# An antibody Fv against a Pseudomonas DUF4224 protein

The site on this Pseudomonas DUF4224 domain-containing protein poses a mixed chemical problem. Acidic side chains lie beside leucines and isoleucines on a largely helical surface, so a binder must satisfy charged groups while covering hydrophobic ones. All structures and binding effects here are computed estimates that still need testing at the bench.

Target sequence: MSSIEFLEHQEVCDLTGARTKAGQVAVLRQNGIRHTIKRNGWPCVTTMALIASNSQQPKEKATWQSNKVG

Starting Fv: VH: QVQLVESGGGLVKPGGSLRLSCAASGFSLSDYSMTWIRQAPGQGLEWVSYIDKNGSTIYYADSVKGRFTISRDNAKNSLFLQMNSLRVEDTAVYYCARTVKGLIATVWGQGTTVTVSS VL: DIQMTQSPSSLSASVGDRVTITCRASQSIDGYLNWYQQKPGKAPKLLIYAARILYSGVPSRFSGSGSGTDFTLTISSLQPEDFATYYCQQNYDYTPWTFGQGTRLEIK

Residues labelled VH or VL belong to the antibody, and unlabelled ones to the target. Numbering is sequential along each chain. Each step is compared with the working design, the best one up to that point.

## CDR-H1 and the VL loops

Step 1 puts leucine in place of both VH Tyr32 and VL Ile53. The tyrosine hydrogen-bonds to the Gln10 backbone and rests on Glu11, while the isoleucine contacts Asn31 and Ile33. The pair is predicted to bind more tightly, and both replacements enter the working design. VH Leu32 lies against Gln10 and Glu11, VL Leu53 keeps its predecessor's partners, and the pose shifts, letting the VH Ser28 backbone bond to Gln10. Neither replacement can be credited alone.

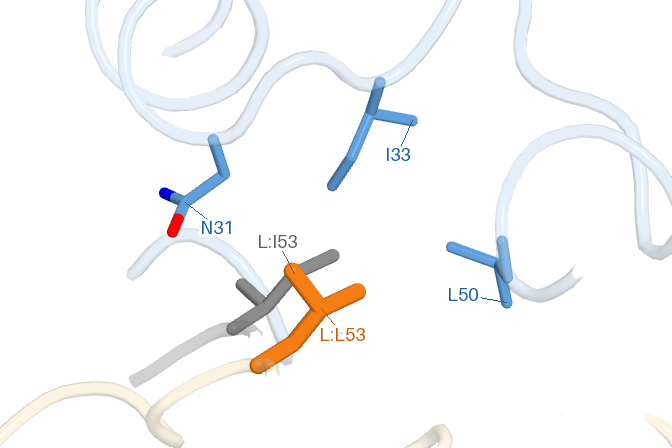
Leucine (orange) in place of VL Ile53 (gray), with target Asn31, Ile33 and Leu50 in blue. Throughout, dashed lines are the polar contacts of just the one model drawn; the description keeps to bonds found in a majority of the models.

Step 2 tries serine in place of VL Asn91, which only grazes Met1. Predicted affinity rises, and the serine is kept. It makes no lasting target contact, and VL Tyr94 comes away from Met1, so the contacts do not explain the gain.

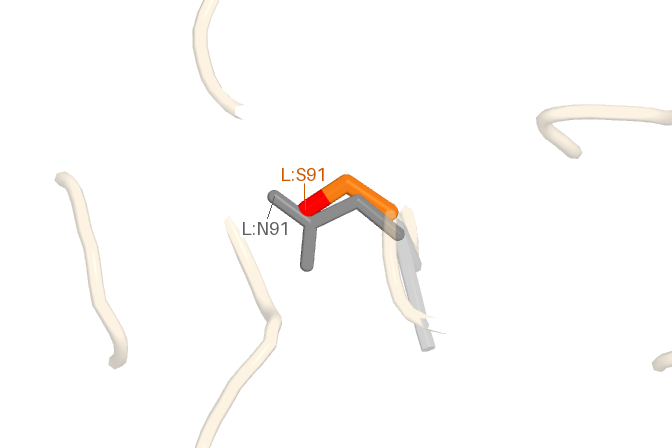
Serine in place of VL Asn91, with no target residue near enough to draw.

## Around Leu15 and the acidic patch

Step 3 places aspartate at VL Tyr49, a framework residue lying against Leu15. The variant ranks far lower, and no reliable binding arrangement emerges. A short carboxylate is probably a poor substitute for an aromatic ring covering a leucine.

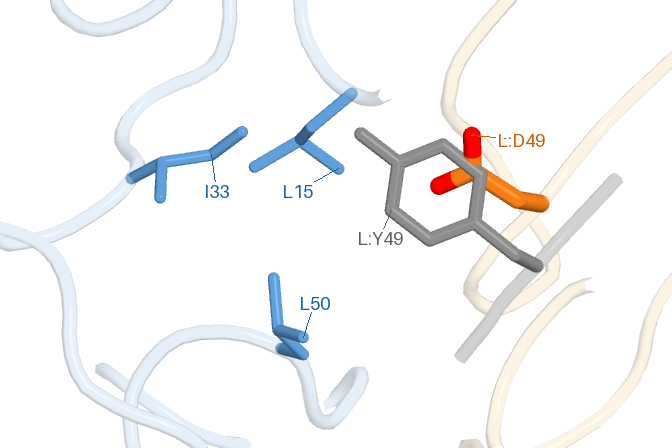
Aspartate in place of VL Tyr49, near Leu15, Ile33 and Leu50.

Step 4 combines leucine in place of VH Lys101 with tryptophan in place of VL Gly31. The lysine forms salt bridges with Glu8 and Glu11, bonds to the Phe6 backbone and lies along Glu5, Leu7 and Thr47; the glycine just brushes Ile51. The combination is predicted to bind much more weakly, with no dependable model of the complex. Lost charge pairing, added bulk or both could be responsible.

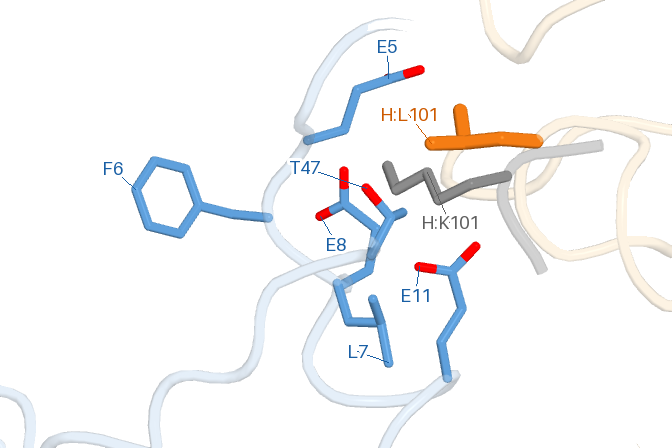
Leucine in place of VH Lys101, laid onto the earlier pose beside Glu5, Phe6, Leu7, Glu8, Glu11 and Thr47.

## CDR-L3 and the target's N-terminus

Step 5 tests glutamate in place of VL Tyr94, which now just skims Ser2. Predicted affinity is about level, so the tyrosine stays. The glutamate only brushes Met1 and Ser3, suggesting that neither side chain contributes much.

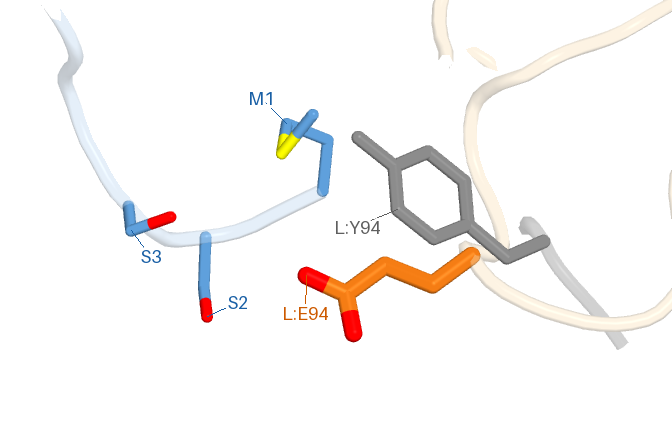
Glutamate in place of VL Tyr94, near Met1, Ser2 and Ser3.

Step 6 introduces methionine in place of VL Tyr92, which has no persistent target partner. The variant performs about equally in silico and is not adopted. Its new hydrogen bond to Met1 joins backbone to backbone, and a probably mobile chain end may offer little reward for it.

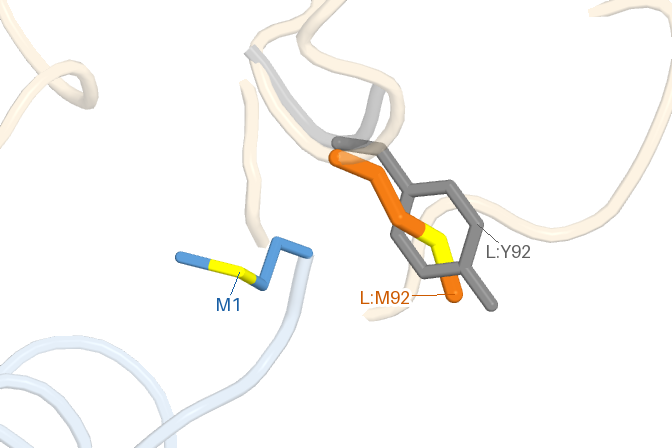
Methionine in place of VL Tyr92, beside Met1.

## Gln10 and the Ser53 region

Step 7 has valine in place of VH Leu32, which covers Gln10 and Glu11. This is expected to hurt, and leucine remains. Valine hardly reaches Gln10 and loses Glu11, while VH Lys101 slips off Leu7. The shorter side chain seems unable to span the gap.

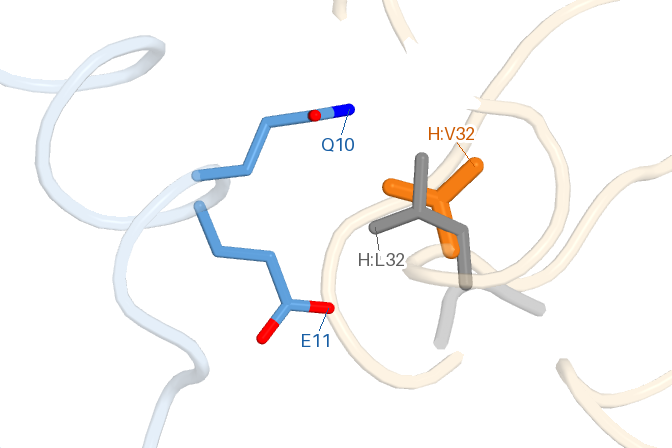
Valine in place of VH Leu32, beside Gln10 and Glu11.

Step 8 puts histidine in place of VL Arg52, which hydrogen-bonds to the Asn31 backbone and to Ser53. The variant outperforms the working design in silico and succeeds it. Histidine gives up Asn31 but sits against Ser53 and Asn54, bonding to both backbones and the serine side chain. The VL Gly66 backbone also bonds to Asn54. A compact polar ring may fit this stretch better than a long, flexible arginine.

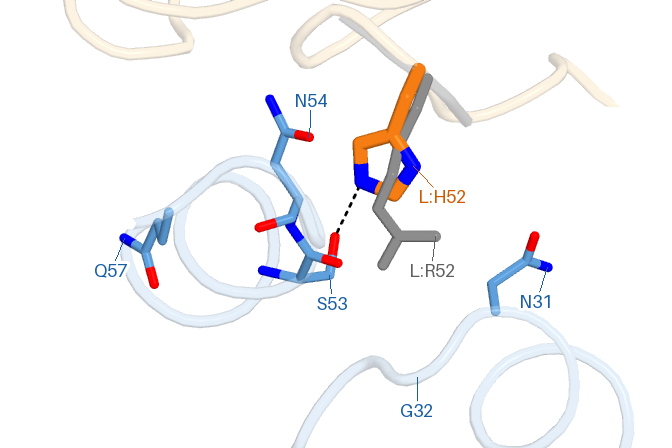
Histidine in place of VL Arg52, among Asn31, Gly32, Ser53, Asn54 and Gln57.

## CDR-H3 and CDR-L2

Step 9 pairs methionine in place of VH Lys101, the partner of Glu8 and Glu11, with histidine in place of VL Tyr55, which bonds to Asp14 and covers it and Leu15. Predicted affinity falls sharply. Methionine preserves the lysine's packing but loses the salt bridges and the bond to Phe6. Histidine still touches Leu15 but bonds to Asp14 through that residue's backbone. The missing charge is a plausible cause, though the two effects cannot be separated.

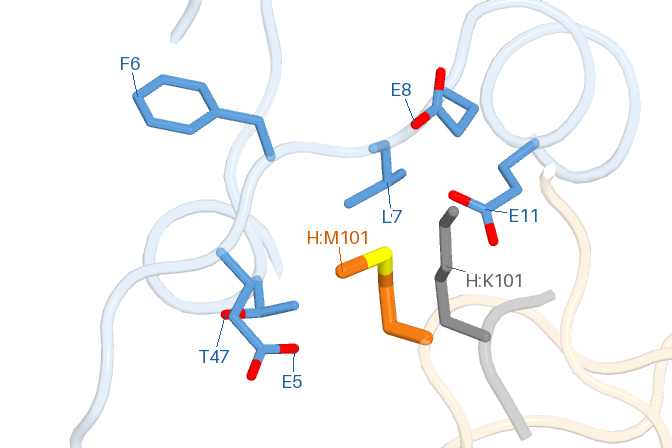
Methionine in place of VH Lys101, among Glu5, Phe6, Leu7, Glu8, Glu11 and Thr47.

Step 10 tries methionine in place of VL Leu53, which by now contacts Leu50 as well as Asn31 and Ile33. The variant is predicted to bind far more weakly. Methionine misses Leu50, as does VL Ala50, and VL His52 loses its bond to the Ser53 side chain. Leucine's particular shape may help seat the whole loop.

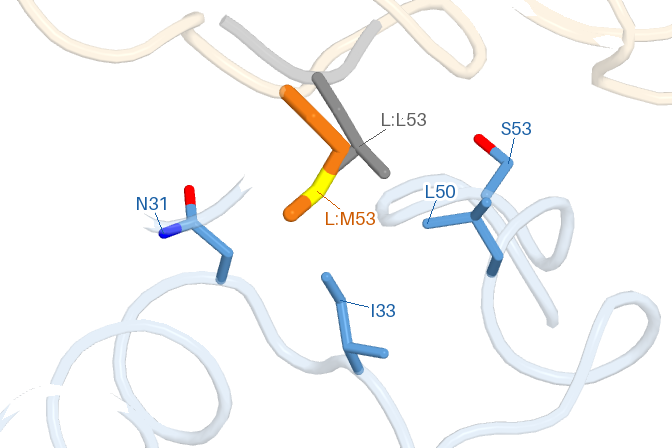
Methionine in place of VL Leu53, near Asn31, Ile33, Leu50 and Ser53.

Step 11 brings tyrosine in place of VL Ala50, which rests on Leu50, and serine in place of VL His52, which holds Ser53 and Asn54. The pair badly underperforms in silico, and its placement on the target is uncertain. Tyrosine may crowd Leu50, and serine may be too short to maintain the hydrogen bonds.

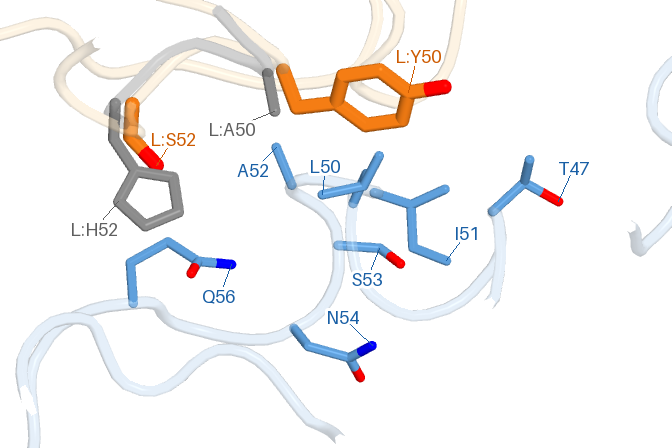
Tyrosine in place of VL Ala50 and serine in place of VL His52, near Thr47, Leu50, Ile51, Ser53 and Asn54.

## The N-terminal edge

Step 12 revisits glutamate in place of VL Tyr94, now without a regular target contact. The ranking is essentially unchanged, and tyrosine is retained. Glutamate settles against Met1 while VL Leu53 loses Leu50, with no evident net benefit.

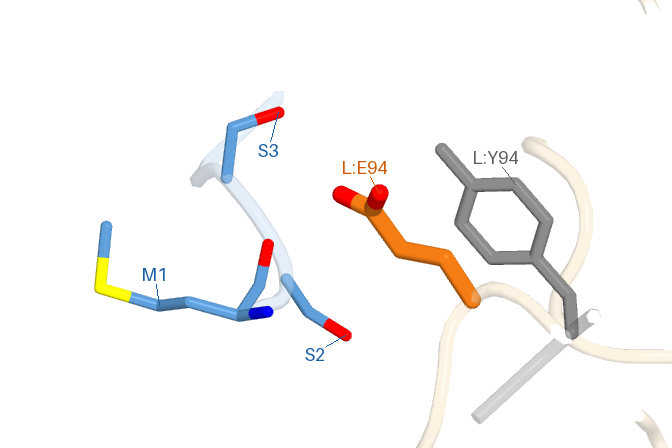
Glutamate in place of VL Tyr94, beside Met1, Ser2 and Ser3.

## Leu7, Asp14 and Leu15

Step 13 puts alanine in place of VH Val100, which nestles among Leu7, Glu11 and Leu15. Predicted affinity falls. Alanine reaches only Glu11, and VH Lys101 loses its salt bridge to that residue. A methyl group is apparently too small to fill the space between the leucines.

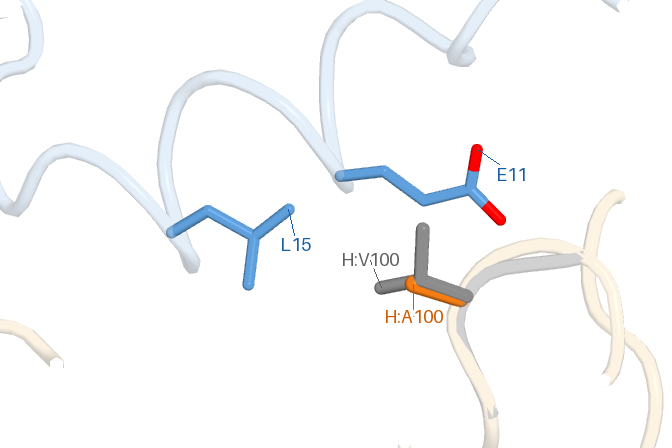
Alanine in place of VH Val100, with the old binder laid onto the new pose near Glu11 and Leu15.

Step 14 tests tyrosine in place of the same VH Val100. This variant ranks much lower, so valine stays. The ring gains a hydrogen bond to Asp14 and contacts Glu11 and Leu15, but misses Leu7. VH Lys101 loses its bond to Phe6 and its backbone bond to Glu11, suggesting that the bulk displaces the loop.

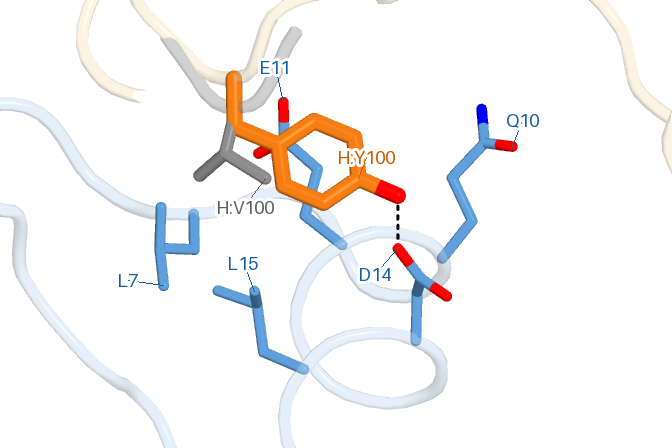
Tyrosine in place of VH Val100, among Leu7, Gln10, Glu11, Asp14 and Leu15.

Step 15 tries glutamine in place of VL Tyr55, the ring over Asp14 and Leu15. The replacement is expected to hurt. Glutamine bonds to the Asp14 backbone but covers neither residue, and CDR-H1 loses its hydrogen bonds to Gln10. Polarity alone seems insufficient here.

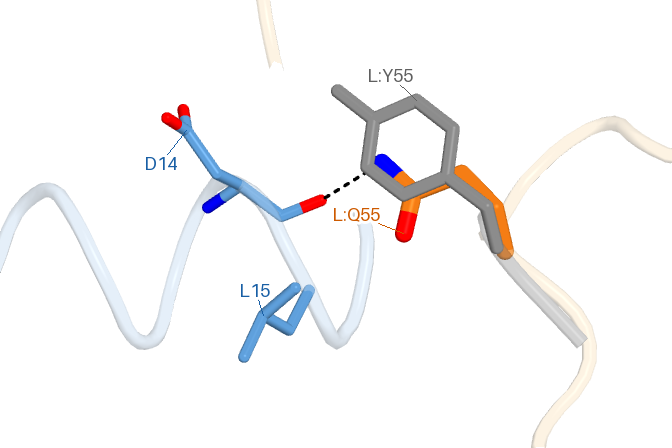
Glutamine in place of VL Tyr55, beside Asp14 and Leu15.

Step 16 uses glycine in place of VL Tyr55, removing that side chain altogether. The variant underperforms in silico, and tyrosine remains. Glycine makes no sustained contact, and the same Gln10 bonds disappear. Tyrosine probably suits this spot because it combines a broad hydrophobic face with a hydroxyl for Asp14.

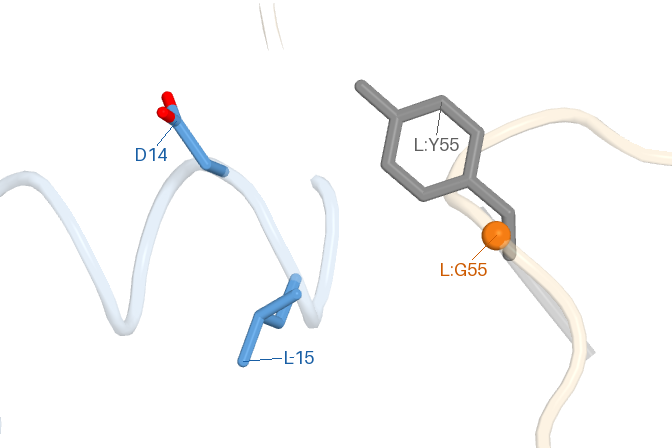
Glycine in place of VL Tyr55, near Asp14 and Leu15.

## Leu50 and Gln10

Step 17 places lysine at VL Ala50, the small residue against Leu50. Predicted affinity drops steeply, and the lysine is dropped. It still touches Leu50 and bonds to the Ala49 backbone, but the pose shifts, pulling VH Ile104 off Leu15 and breaking the CDR-H1 bonds to Gln10. There seems to be little room for a long side chain.

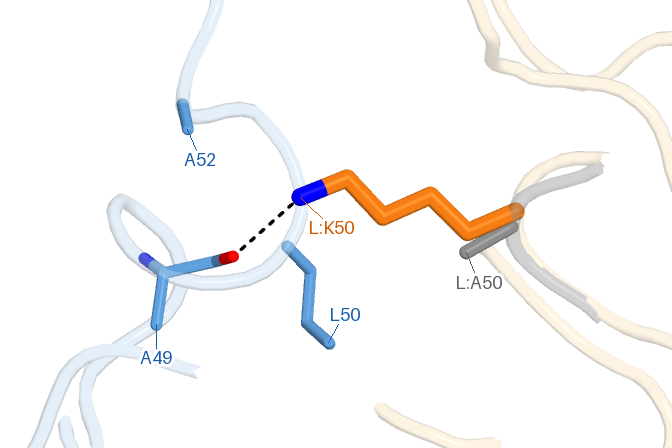
Lysine in place of VL Ala50, with the old binder laid onto the new pose near Ala49, Leu50 and Ala52.

Step 18 tries histidine in place of VH Ser28, whose backbone bonds to Gln10. Predicted binding is much the same, and serine is retained. That bond survives, presumably because it needs no particular side chain, although VH Asp31 loses its own bond to Gln10.

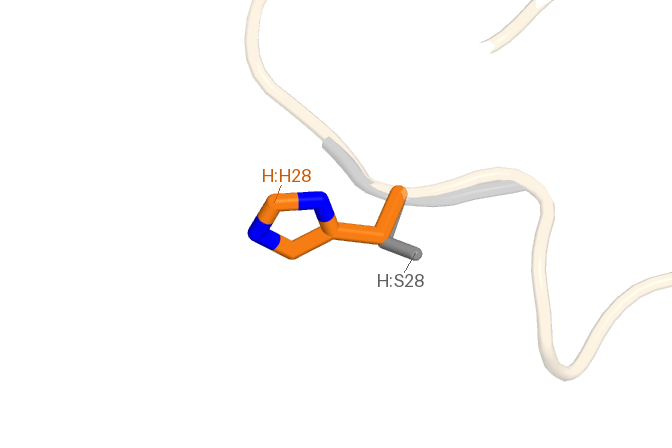
Histidine in place of VH Ser28, with no target residue near enough to draw.

## What the target wants

The best design is the one from step 8, carrying VH Leu32 and VL His52, Leu53 and Ser91. It ranks far higher than the starting Fv, and its interface is modelled with confidence.

Final Fv: VH: QVQLVESGGGLVKPGGSLRLSCAASGFSLSDLSMTWIRQAPGQGLEWVSYIDKNGSTIYYADSVKGRFTISRDNAKNSLFLQMNSLRVEDTAVYYCARTVKGLIATVWGQGTTVTVSS VL: DIQMTQSPSSLSASVGDRVTITCRASQSIDGYLNWYQQKPGKAPKLLIYAAHLLYSGVPSRFSGSGSGTDFTLTISSLQPEDFATYYCQQSYDYTPWTFGQGTRLEIK

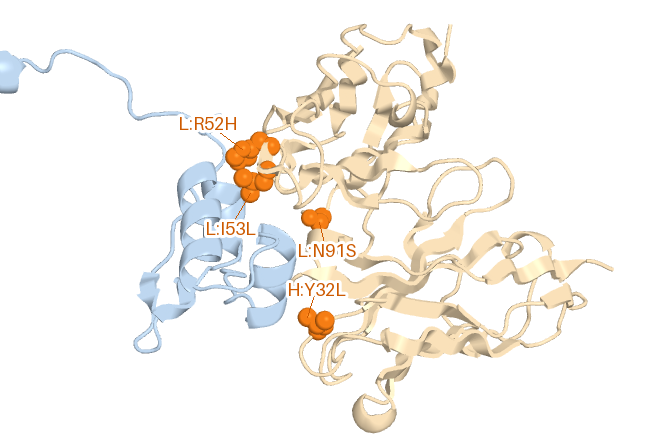
The final complex, with the target pale blue, the binder pale orange and the changed side chains as orange spheres.

The predictions favor positive charge facing the acidic patch. VH Lys101 pairs with Glu8 and Glu11, although it is only ever replaced alongside another residue. The untested VH Lys53 and VH Arg98 pair with Glu8 and Asp14, respectively.

Nonpolar contacts appear to need the right size: valine at VH 100 between Leu7 and Leu15, leucine at VH 32 over Gln10 and Glu11, leucine at VL 53 and alanine at VL 50 beside Leu50. The models also favor tyrosines at VL 49 and VL 55 covering Leu15, and histidine at VL 52 for Ser53 and Asn54.

They argue against bulk at VH 100 or VL 50, shorter side chains at VH 32, VH 100 or VL 55, methionine at VL 53 and aspartate at VL 49. New contacts with Met1 bring no predicted gain, and a new hydrogen bond does not appear to repay disturbed packing.